These notes follow one small protein as it is altered, a few residues at a time, against a single target: a gamma-butyrobetaine hydroxylase-like N-terminal domain-containing protein from bacteria. The structures and the binding effects described here are all computed, not measured.

The target's sequence is: MDQHPLPTDIHLHQQSGVLELAFDDGARFRLPCEYLRVYSPSAEVRGHSPATAKLQVGKERVKITDIQPVGQYAIKLFFDDGHHSGLYDWQYLYKLGRAWQPLWFEYLTKLRDAGHARRDPDPFDELKARGEAPSELPAGTTAV

The starting binder, 64 residues long, is: MTREEKIKLLKEKIQSLRETIEMAIDILEMGENDDDSKAYMKAATEYMKMLIKEIKQLIKELSQ

Modelled complex:
Amino acid sequence: MDQHPLPTDIHLHQQSGVLELAFDDGARFRLPCEYLRVYSPSAEVRGHSPATAKLQVGKERVKITDIQPVGQYAIKLFFDDGHHSGLYDWQYLYKLGRAWQPLWFEYLTKLRDAGHARRDPDPFDELKARGEAPSELPAGTTAV
Amino acid sequence: MTREEKIKLLKEKIQSLRETIEMAIDILEMGENDDDSKAYMKAATEYMKMLIKEIKQLIKELSQ
């Protein structure tokens, strides 16, 4: 329990559609609404495990409309496509932030392999074009 | 792309590779073998393969 980072700030940027998360280990993540929607931990999306997850298509313009605290351990995200059944605990949000690159690559690969093309700009590319990093880790982690 | 842009992209891909390796090591050191940990490791492996391919191509282009 006390080995897992805890959030110190949760801020929804409604204009850019980005959820910003700061954790007590110094990590900071900027996660697009689309990313959070397609990796929703709800049973309807994830099933019983990542291997049974249902490919989410056409979510490029989905936005978070509300955030509801659940106890002291999670948030529930409400999306404007009606999806609100995902419970994002702090450990899951942290993992999504740390692993955004391989997970986003995997999602895009699955879309392509299923014959779907995204029509909107990549939201992570848009973040970087604004000079914002999707993931910022504490400086003491580098060995180079 | 300009040479300067290619060098910037190379630096970014090398940083992405390093971050992915560190995440994979963290998963392995935790010793967890649940379905989520396996999925993260599989995704990381495929992403690292792609990054290495792109890094090799960029180095080849910059060496010409």
């Amino acid at each position: 329990m006390d080995q897992h980072p805890l959030p110190t700030d949760i801020h929804l940027h409604q204009q850019s559609g980005v959820l910003e998360l700061a954790f007590d280990d110094g990590a900071r993540f900027r996660l697009p609404c689309e990313y959070l929607r397609v990796y929703s931990p709800s049973a309807e999306v994830r099933g019983h495990s990542p291997a049974t997850a249902k490919l989410q298509v056409g979510k490029e313009r989905v936005k978070i409309t509300d955030i509801q605290p659940v106890g002291q351990y999670a948030i529930k995200l409400f999306f404007d496509d009606g999806h609100h059944s995902g419970l994002y605990d702090w450990q899951y949000l942290y993992k999504l932030g740390r692993a955004w690159q391989p997970l986003w690559f995997e999602y895009l690969t699955k879309l392509r392999d299923a014959g779907h093309a995204r029509r909107d700009p990549d939201p992570f590319d848009e973040l970087k074009a604004r000079g914002e990093a999707p993931s910022e880790l504490p400086a003491g982690t580098t060995a180079v | 792309m300009t040479r300067e842009e290619k060098i910037k992209l190379l630096k970014e891909k090398i940083q992405s590779l390093r971050e992915t390796i560190e995440m994979a090591i963290d998963i392995l050191e935790m010793g967890e073998n649940d379905d989520d940990s396996k999925a993260y490791m599989k995704a990381a492996t495929e992403y690292m393969k792609m990054l290495i391919k792109e890094i090799k191509q960029l180095i080849k282009e910059l060496s010409q």

The binder is a pair of helices joined by a short loop, and both helices lie against the target. From helix 1, the binder's S16 and E19 hydrogen-bond to the target's Q101, M23 packs against A99, and D26 forms a salt bridge with R98. From helix 2, D36 pairs with the target's R46, A39 sits on P50, Y40 covers K95 and L103, and A43 meets P102. Further along, Y47 packs on Q101, P102 and F105 while hydrogen-bonding to Q101, and M50 reaches F105. The site is thus a greasy strip flanked by basic residues. Each candidate is compared with the parent, the best design so far. As you read, try to guess each outcome from the mutations before going on.

The first candidate carries D35V+A44I+Y47W, all on helix 2. In the parent, D35 rests on the target's S49, A44 only grazes P102, and Y47 holds the Q101, P102 and F105 patch. The candidate is predicted to destabilize the complex strongly, so the parent stays. The model finds no trustworthy placement for it, which leaves no contacts to interpret. Crowding is one possible reason, since I44 and W47 are both larger than the residues they replace, but the three mutations cannot be separated.

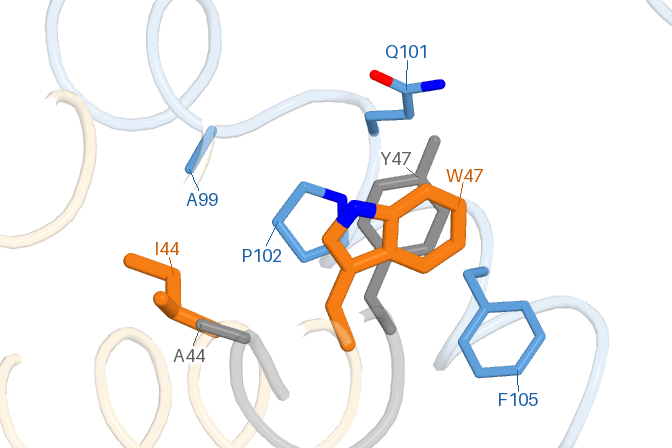
Close-up of Y47W and A44I near the target's A99, Q101, P102 and F105, with the old side chains in gray, the new ones in orange and the target's residues in blue. These views use one predicted model apiece and draw its polar contacts as dashes; the text goes by what most predictions agree on, which may be fewer bonds.

The second candidate is A39F+E46D. The parent's A39 is a small residue on the target's P50, and E46 just reaches F105. Computed binding stays essentially level, and the parent is kept. F39 now packs on P50, L103 and E106, a much broader footprint, while D46 lies near E106, which is also acidic. Perhaps the extra packing is offset by that repulsion.

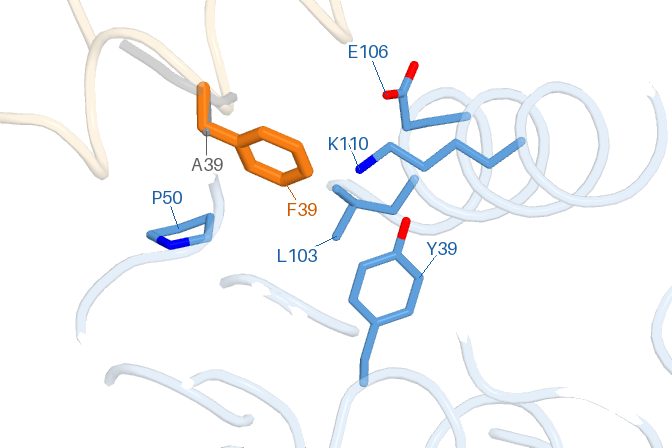
Close-up of A39F with the target's Y39, P50, L103, E106 and K110.

The third candidate moves to helix 1 with S16G+E19Y, replacing the two residues that hydrogen-bond to the target's Q101. Expected affinity is about unchanged, so the parent is not replaced. G16 now has only slight contact with Q101, and Y19 packs on the target's L137 instead. The binder's Y40 also shifts, from K95 and L103 to A99 and P102. The new nonpolar contacts may roughly repay the lost hydrogen bonds.

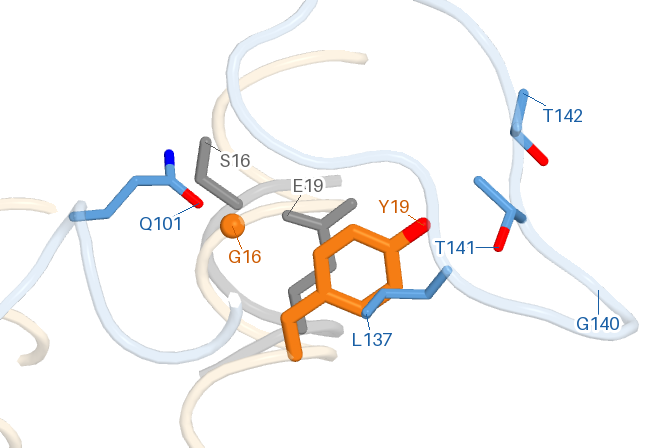
Close-up of E19Y and S16G with the target's Q101, L137, G140, T141 and T142.

The fourth candidate combines A24V+M30E on helix 1 with Y47F on helix 2. Neither A24 nor M30 has a steady contact with the target, whereas Y47 both packs and hydrogen-bonds. This candidate is predicted to stabilize the complex, and it becomes the new parent with all three mutations. F47 still packs on the target's Q101, P102 and F105 but gives up the hydrogen bond; V24 and E30 touch nothing steadily. A nonpolar ring may simply suit this greasy patch, though the contacts do not show which mutation brings the gain.

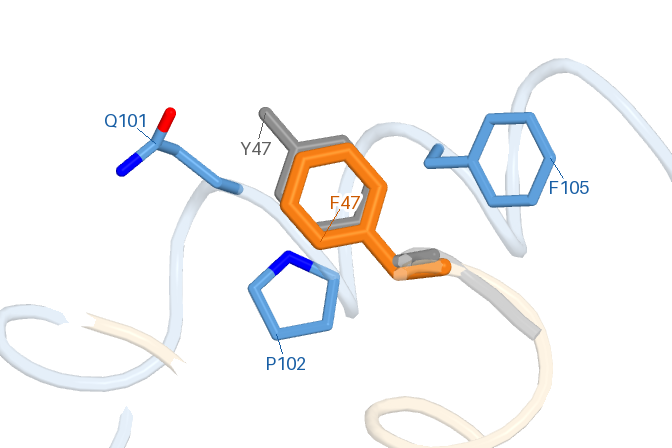
Close-up of Y47F with the target's Q101, P102 and F105.

The fifth candidate is E22T+F47L. E22, on helix 1, only brushes the target's R98, while F47 is the ring just installed. The pair is expected to reduce affinity, and the parent stands. This is instructive, because the contacts look richer: L47 touches the same three residues as F47, the side chains of T22 and R18 hydrogen-bond to the backbone of the target's V144, I21 packs on V144, and M23 reaches P102. A likely weakness is that leucine reaches the patch without an aromatic ring, but E22T may also contribute.

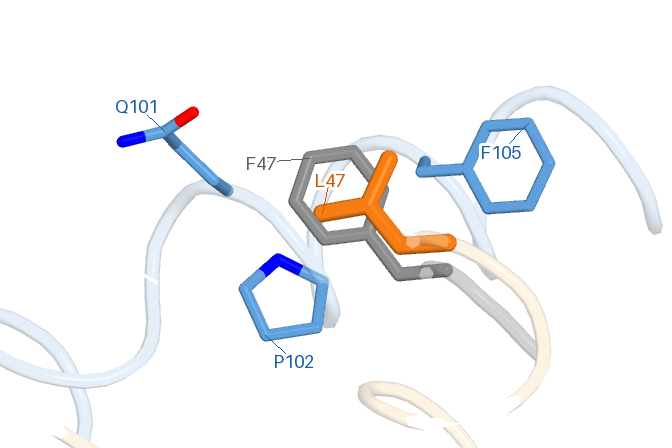
Close-up of F47L with the target's Q101, P102 and F105.

The sixth candidate is E32Q+D35E+Y40E. In the parent, the loop residue E32 hydrogen-bonds to the target's Q91 and forms a salt bridge with K95, D35 lightly touches S49 and P50, and Y40 packs on K95 and L103. Computed binding goes down, and the parent is retained. Q32 and E35 have no steady contact, E40 keeps K95 but loses L103, and M23 no longer packs on R98. A charged side chain at 40 is probably a poor match for the nonpolar L103, although the other two mutations may share the cost.

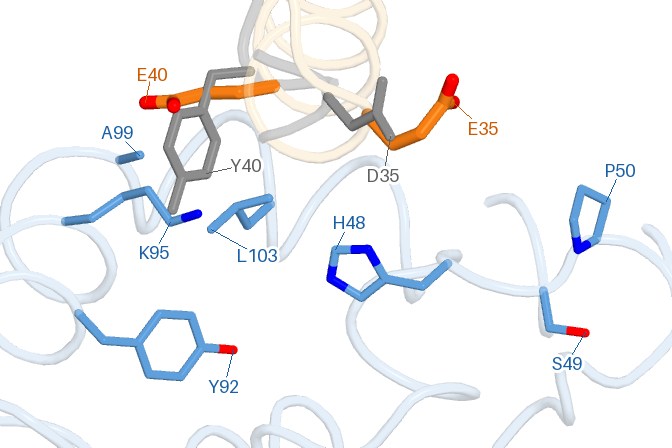
Close-up of Y40E and D35E with the target's H48, S49, P50, Y92, K95, A99 and L103.

The seventh candidate is E22L+D36E+A43G. E22 grazes the target's R98, D36 holds a salt bridge with R46, and A43 packs on P102 and E106. The candidate is predicted to destabilize the complex by a wide margin, so nothing carries forward. L22 gains packing on T142 and Y40 gains A99, but G43 is left with a faint touch on E106, and E36 only skims R46, P50 and K95. Aspartate and glutamate carry the same charge, so side-chain length may matter at 36; the combined loss cannot be pinned on that one mutation.

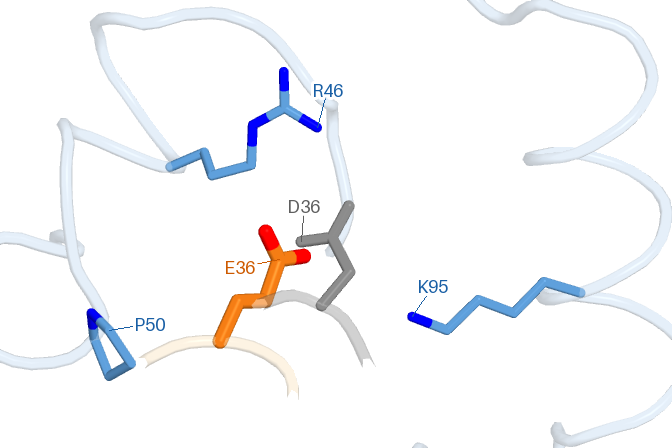
Close-up of D36E with the target's R46, P50 and K95.

The eighth candidate returns to position 36 with D36P+Y40F. Again D36 starts with its salt bridge to the target's R46, and Y40 with its packing on K95 and L103. Affinity is expected to fall, and the parent holds its place. P36 has no steady contact and F40 only a light one with L103. S37 gains a hydrogen bond to K95, while the binder's E12 loses its salt bridge with K128. Proline has no charge to offer R46, a plausible part of the loss, though Y40F changes at the same time.

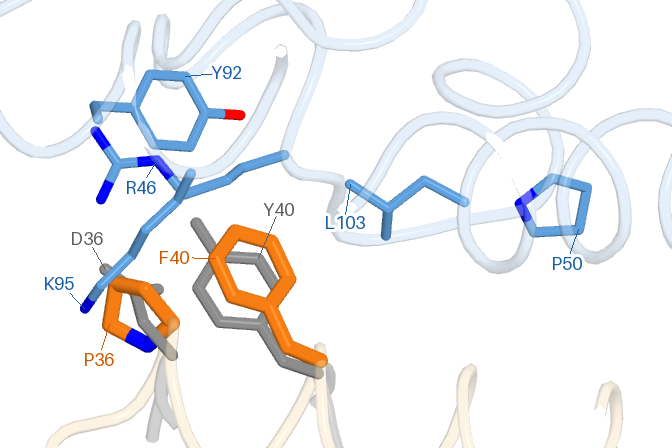
Close-up of Y40F and D36P with the target's R46, P50, Y92, K95 and L103.

The ninth candidate is M23L+E32D. M23, on helix 1, packs on the target's R98 and A99; E32, in the loop, contacts Q91 and K95. Computed binding goes up, and this candidate becomes the parent, carrying both mutations. L23 keeps A99 but not R98, and D32 has no steady contact at all. Meanwhile E30, which arrived with M30E, now forms a salt bridge with K95. That new charge pairing may make up for what E32 gave, but the contributions of M23L and E32D remain unseparated.

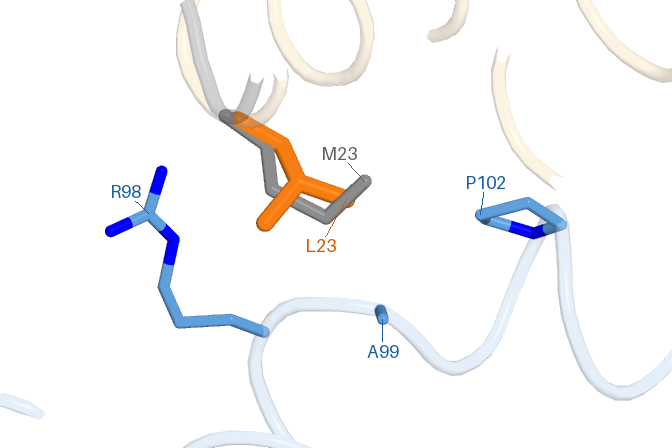
Close-up of M23L with the target's R98, A99 and P102.

The tenth candidate is L23V+Y40H+F47R, which alters three contact residues at once: L23 on the target's A99, Y40 on K95 and L103, and F47 on Q101, P102 and F105. It is predicted to destabilize the complex severely, and the parent remains. No reliable bound arrangement emerges, so there are no new contacts to discuss. Placing a charged arginine where a nonpolar ring met P102 and F105 is a likely problem, but not a proven sole cause.

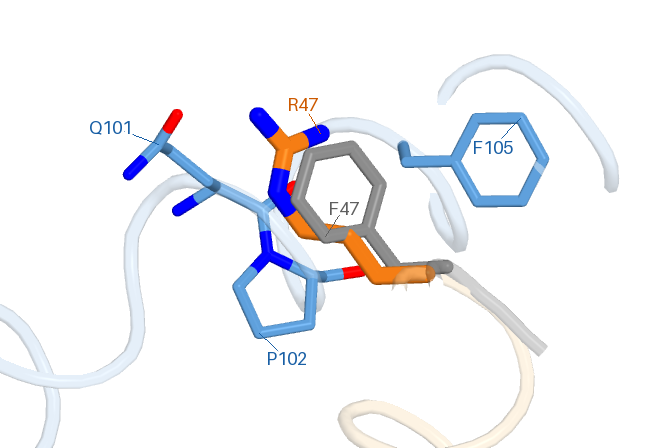
Close-up of F47R, laid onto the earlier design's pose, with the target's Q101, P102 and F105.

The eleventh candidate is L23E+A43W. Here L23 packs on the target's A99, and A43 is a small residue against P102. Computed binding drops sharply, leaving the parent in place, and once more the modelling yields no dependable pose. The swaps put a charge where a nonpolar side chain met A99 and a very large ring where a methyl group sat; either could be at fault.

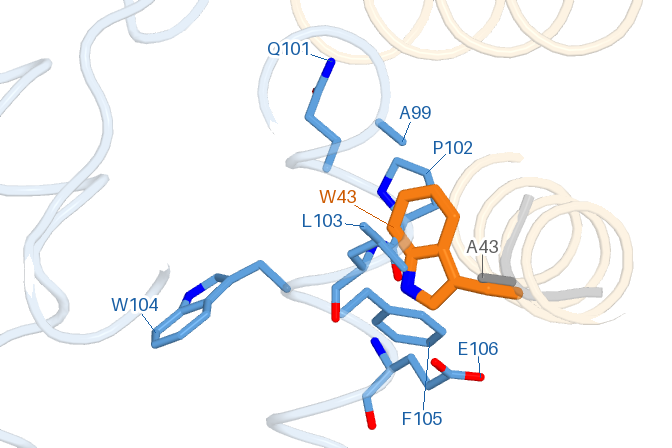
Close-up of A43W, laid onto the earlier design's pose, with the target's A99, Q101, P102, L103, W104, F105 and E106.

The twelfth candidate is D26Q+A44I+M50F. D26 forms the salt bridge with the target's R98, A44 barely meets P102, and M50 packs on F105. A large loss of affinity is expected, and the parent is unchanged. Q26 still hydrogen-bonds to R98, I44 packs on P102, F50 stays on F105, L23 adds R98 and Y40 adds A99. Against that, E30 loses its salt bridge with K95 and A43 its packing on P102. Neutral glutamine cannot replace the charge pairing with R98, which may explain part of the fall.

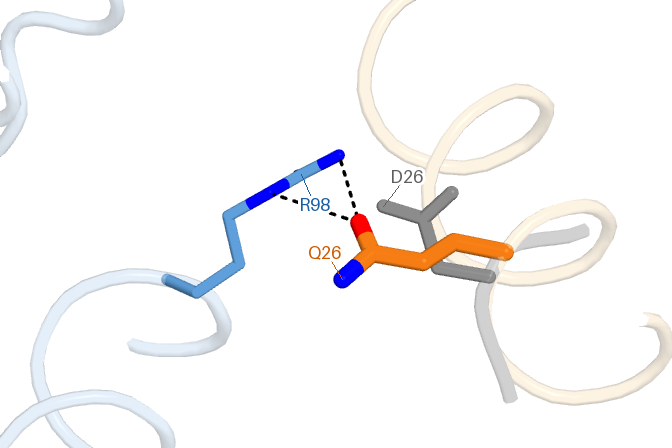
Close-up of D26Q with the target's R98.

The thirteenth candidate is D35G+Y40M. D35 packs on the target's S49, and Y40 on K95 and L103. The predicted stability of the complex hardly moves, and the parent is kept. G35 just touches P50, while M40 covers K95, A99 and L103. Around them, D34 forms a salt bridge with K95 as E30 loses its own, S37 hydrogen-bonds to K95, and D36 packs on Y92. Methionine is large and nonpolar, so it can plausibly stand in for tyrosine here.

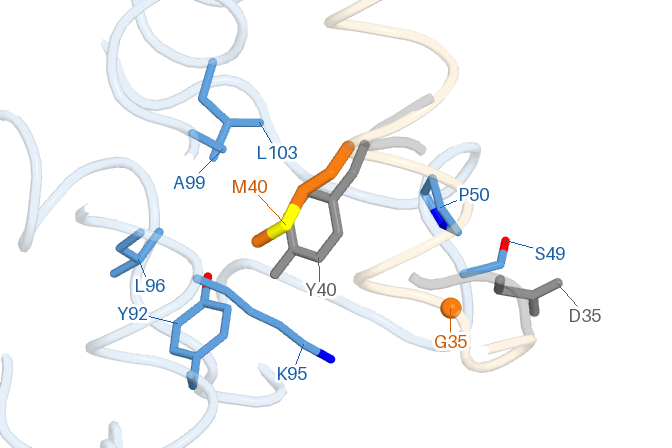
Close-up of Y40M and D35G with the target's S49, P50, Y92, K95, L96, A99 and L103.

The fourteenth candidate is E22F+L23Y+F47Y, the last of these restoring the original tyrosine. E22 brushes the target's R98, L23 packs on A99, and F47 covers Q101, P102 and F105. The trio is predicted to destabilize the complex greatly, so the parent survives. Yet F22 packs on T142, Y23 on R98 and A99, and Y47 keeps its packing and regains the hydrogen bond to Q101. The only listed loss is E30's salt bridge with K95. These contacts do not adequately explain so large a drop.

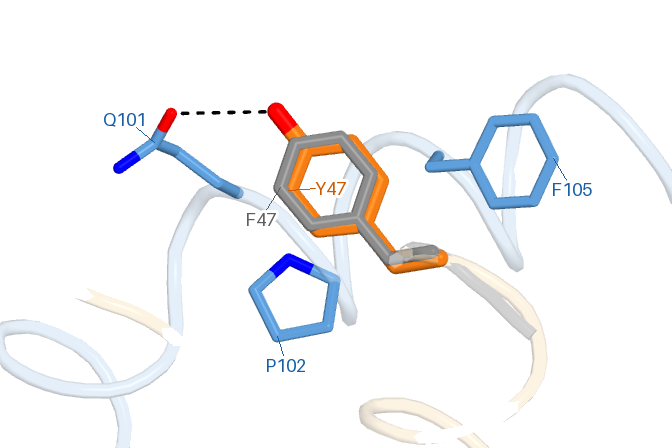
Close-up of F47Y with the target's Q101, P102 and F105.

The fifteenth candidate is E46V+F47G. E46 has a marginal contact with the target's F105, and F47 packs on the whole Q101, P102 and F105 patch. Computed binding goes down steeply, and the parent stays. The model cannot place this binder with confidence. Glycine has no side chain with which to cover the patch, a likely contributor, though E46V is present too.

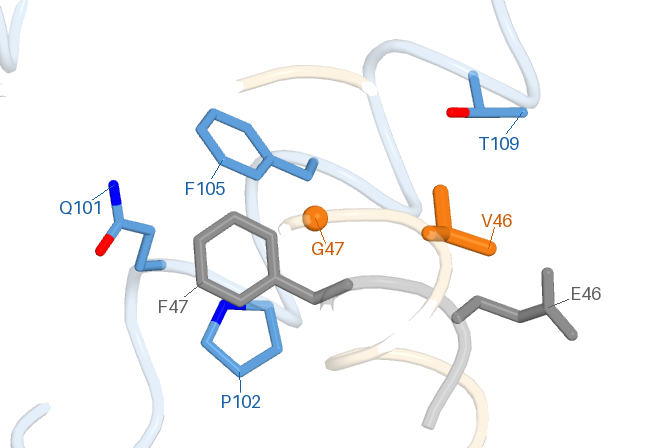
Close-up of F47G and E46V with the target's Q101, P102, F105 and T109.

The sixteenth candidate is E30G+A39V+E46Y. E30 holds its salt bridge with the target's K95, A39 packs on P50, and E46 lightly meets F105. The combination is expected to reduce affinity, and the parent is not displaced. V39 still packs on P50, Y46 now packs on F105, and L23 adds R98, but G30 touches nothing steadily. The missing charge pairing with K95 is the visible loss and may outweigh the added packing.

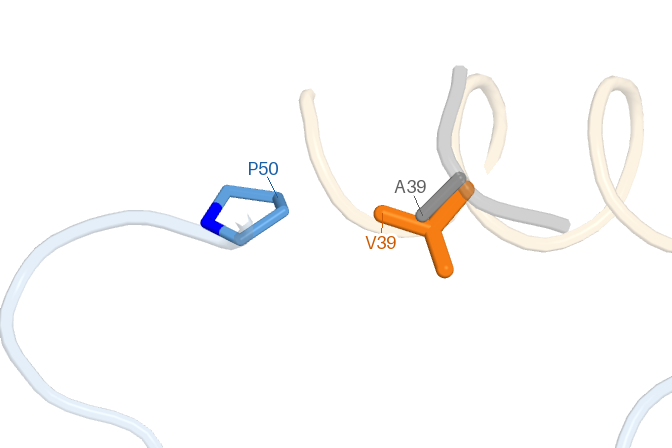
Close-up of A39V with the target's P50.

The best design overall is therefore the ninth candidate, which differs from the start by M23L+A24V+M30E+E32D+Y47F and is predicted to bind far better than it: MTREEKIKLLKEKIQSLRETIELVIDILEEGDNDDDSKAYMKAATEFMKMLIKEIKQLIKELSQ

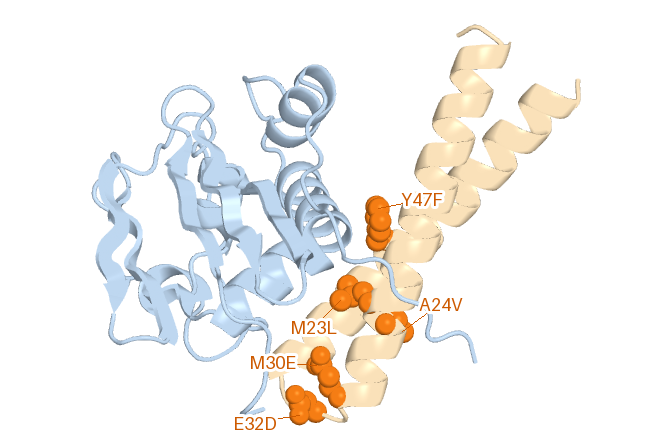
The whole final complex, with the target in pale blue, the binder in pale orange and the side chains that differ from the start as orange spheres.

What does this target want from a binder? The predictions favor a nonpolar aromatic side chain at 47, over the target's Q101, P102 and F105. Phenylalanine is the best supported choice; leucine, arginine, glycine and tryptophan all appear in weaker candidates, as does a return to tyrosine, though always with other mutations. At 40, a large side chain that covers K95 and L103 looks right: tyrosine serves, methionine may be tolerated, and glutamate, histidine and phenylalanine appear only in candidates that lose ground.

At 23, leucine on A99 is favored, while valine, glutamate and tyrosine all come with large losses. Small residues suit the tighter spots: alanine at 43 against P102, where glycine and tryptophan both fare badly in company, and alanine at 44, where isoleucine twice accompanies a steep drop. Position 39, on P50, seems more forgiving, since phenylalanine there costs nothing overall.

The basic residues around the strip call for acids. The predictions favor aspartate at 36 for R46, aspartate at 26 for R98 and glutamate at 30 for K95, and glutamate is not an evident substitute at 36. S16 and E19 add hydrogen bonds to Q101 but look replaceable. What to avoid, then, is charge over the greasy strip, bulk at 43 and 44, and the loss of acids facing R46 and R98. Because every candidate changes more than one residue, these are tendencies rather than verdicts on single mutations, and counting contacts alone would have misled us more than once.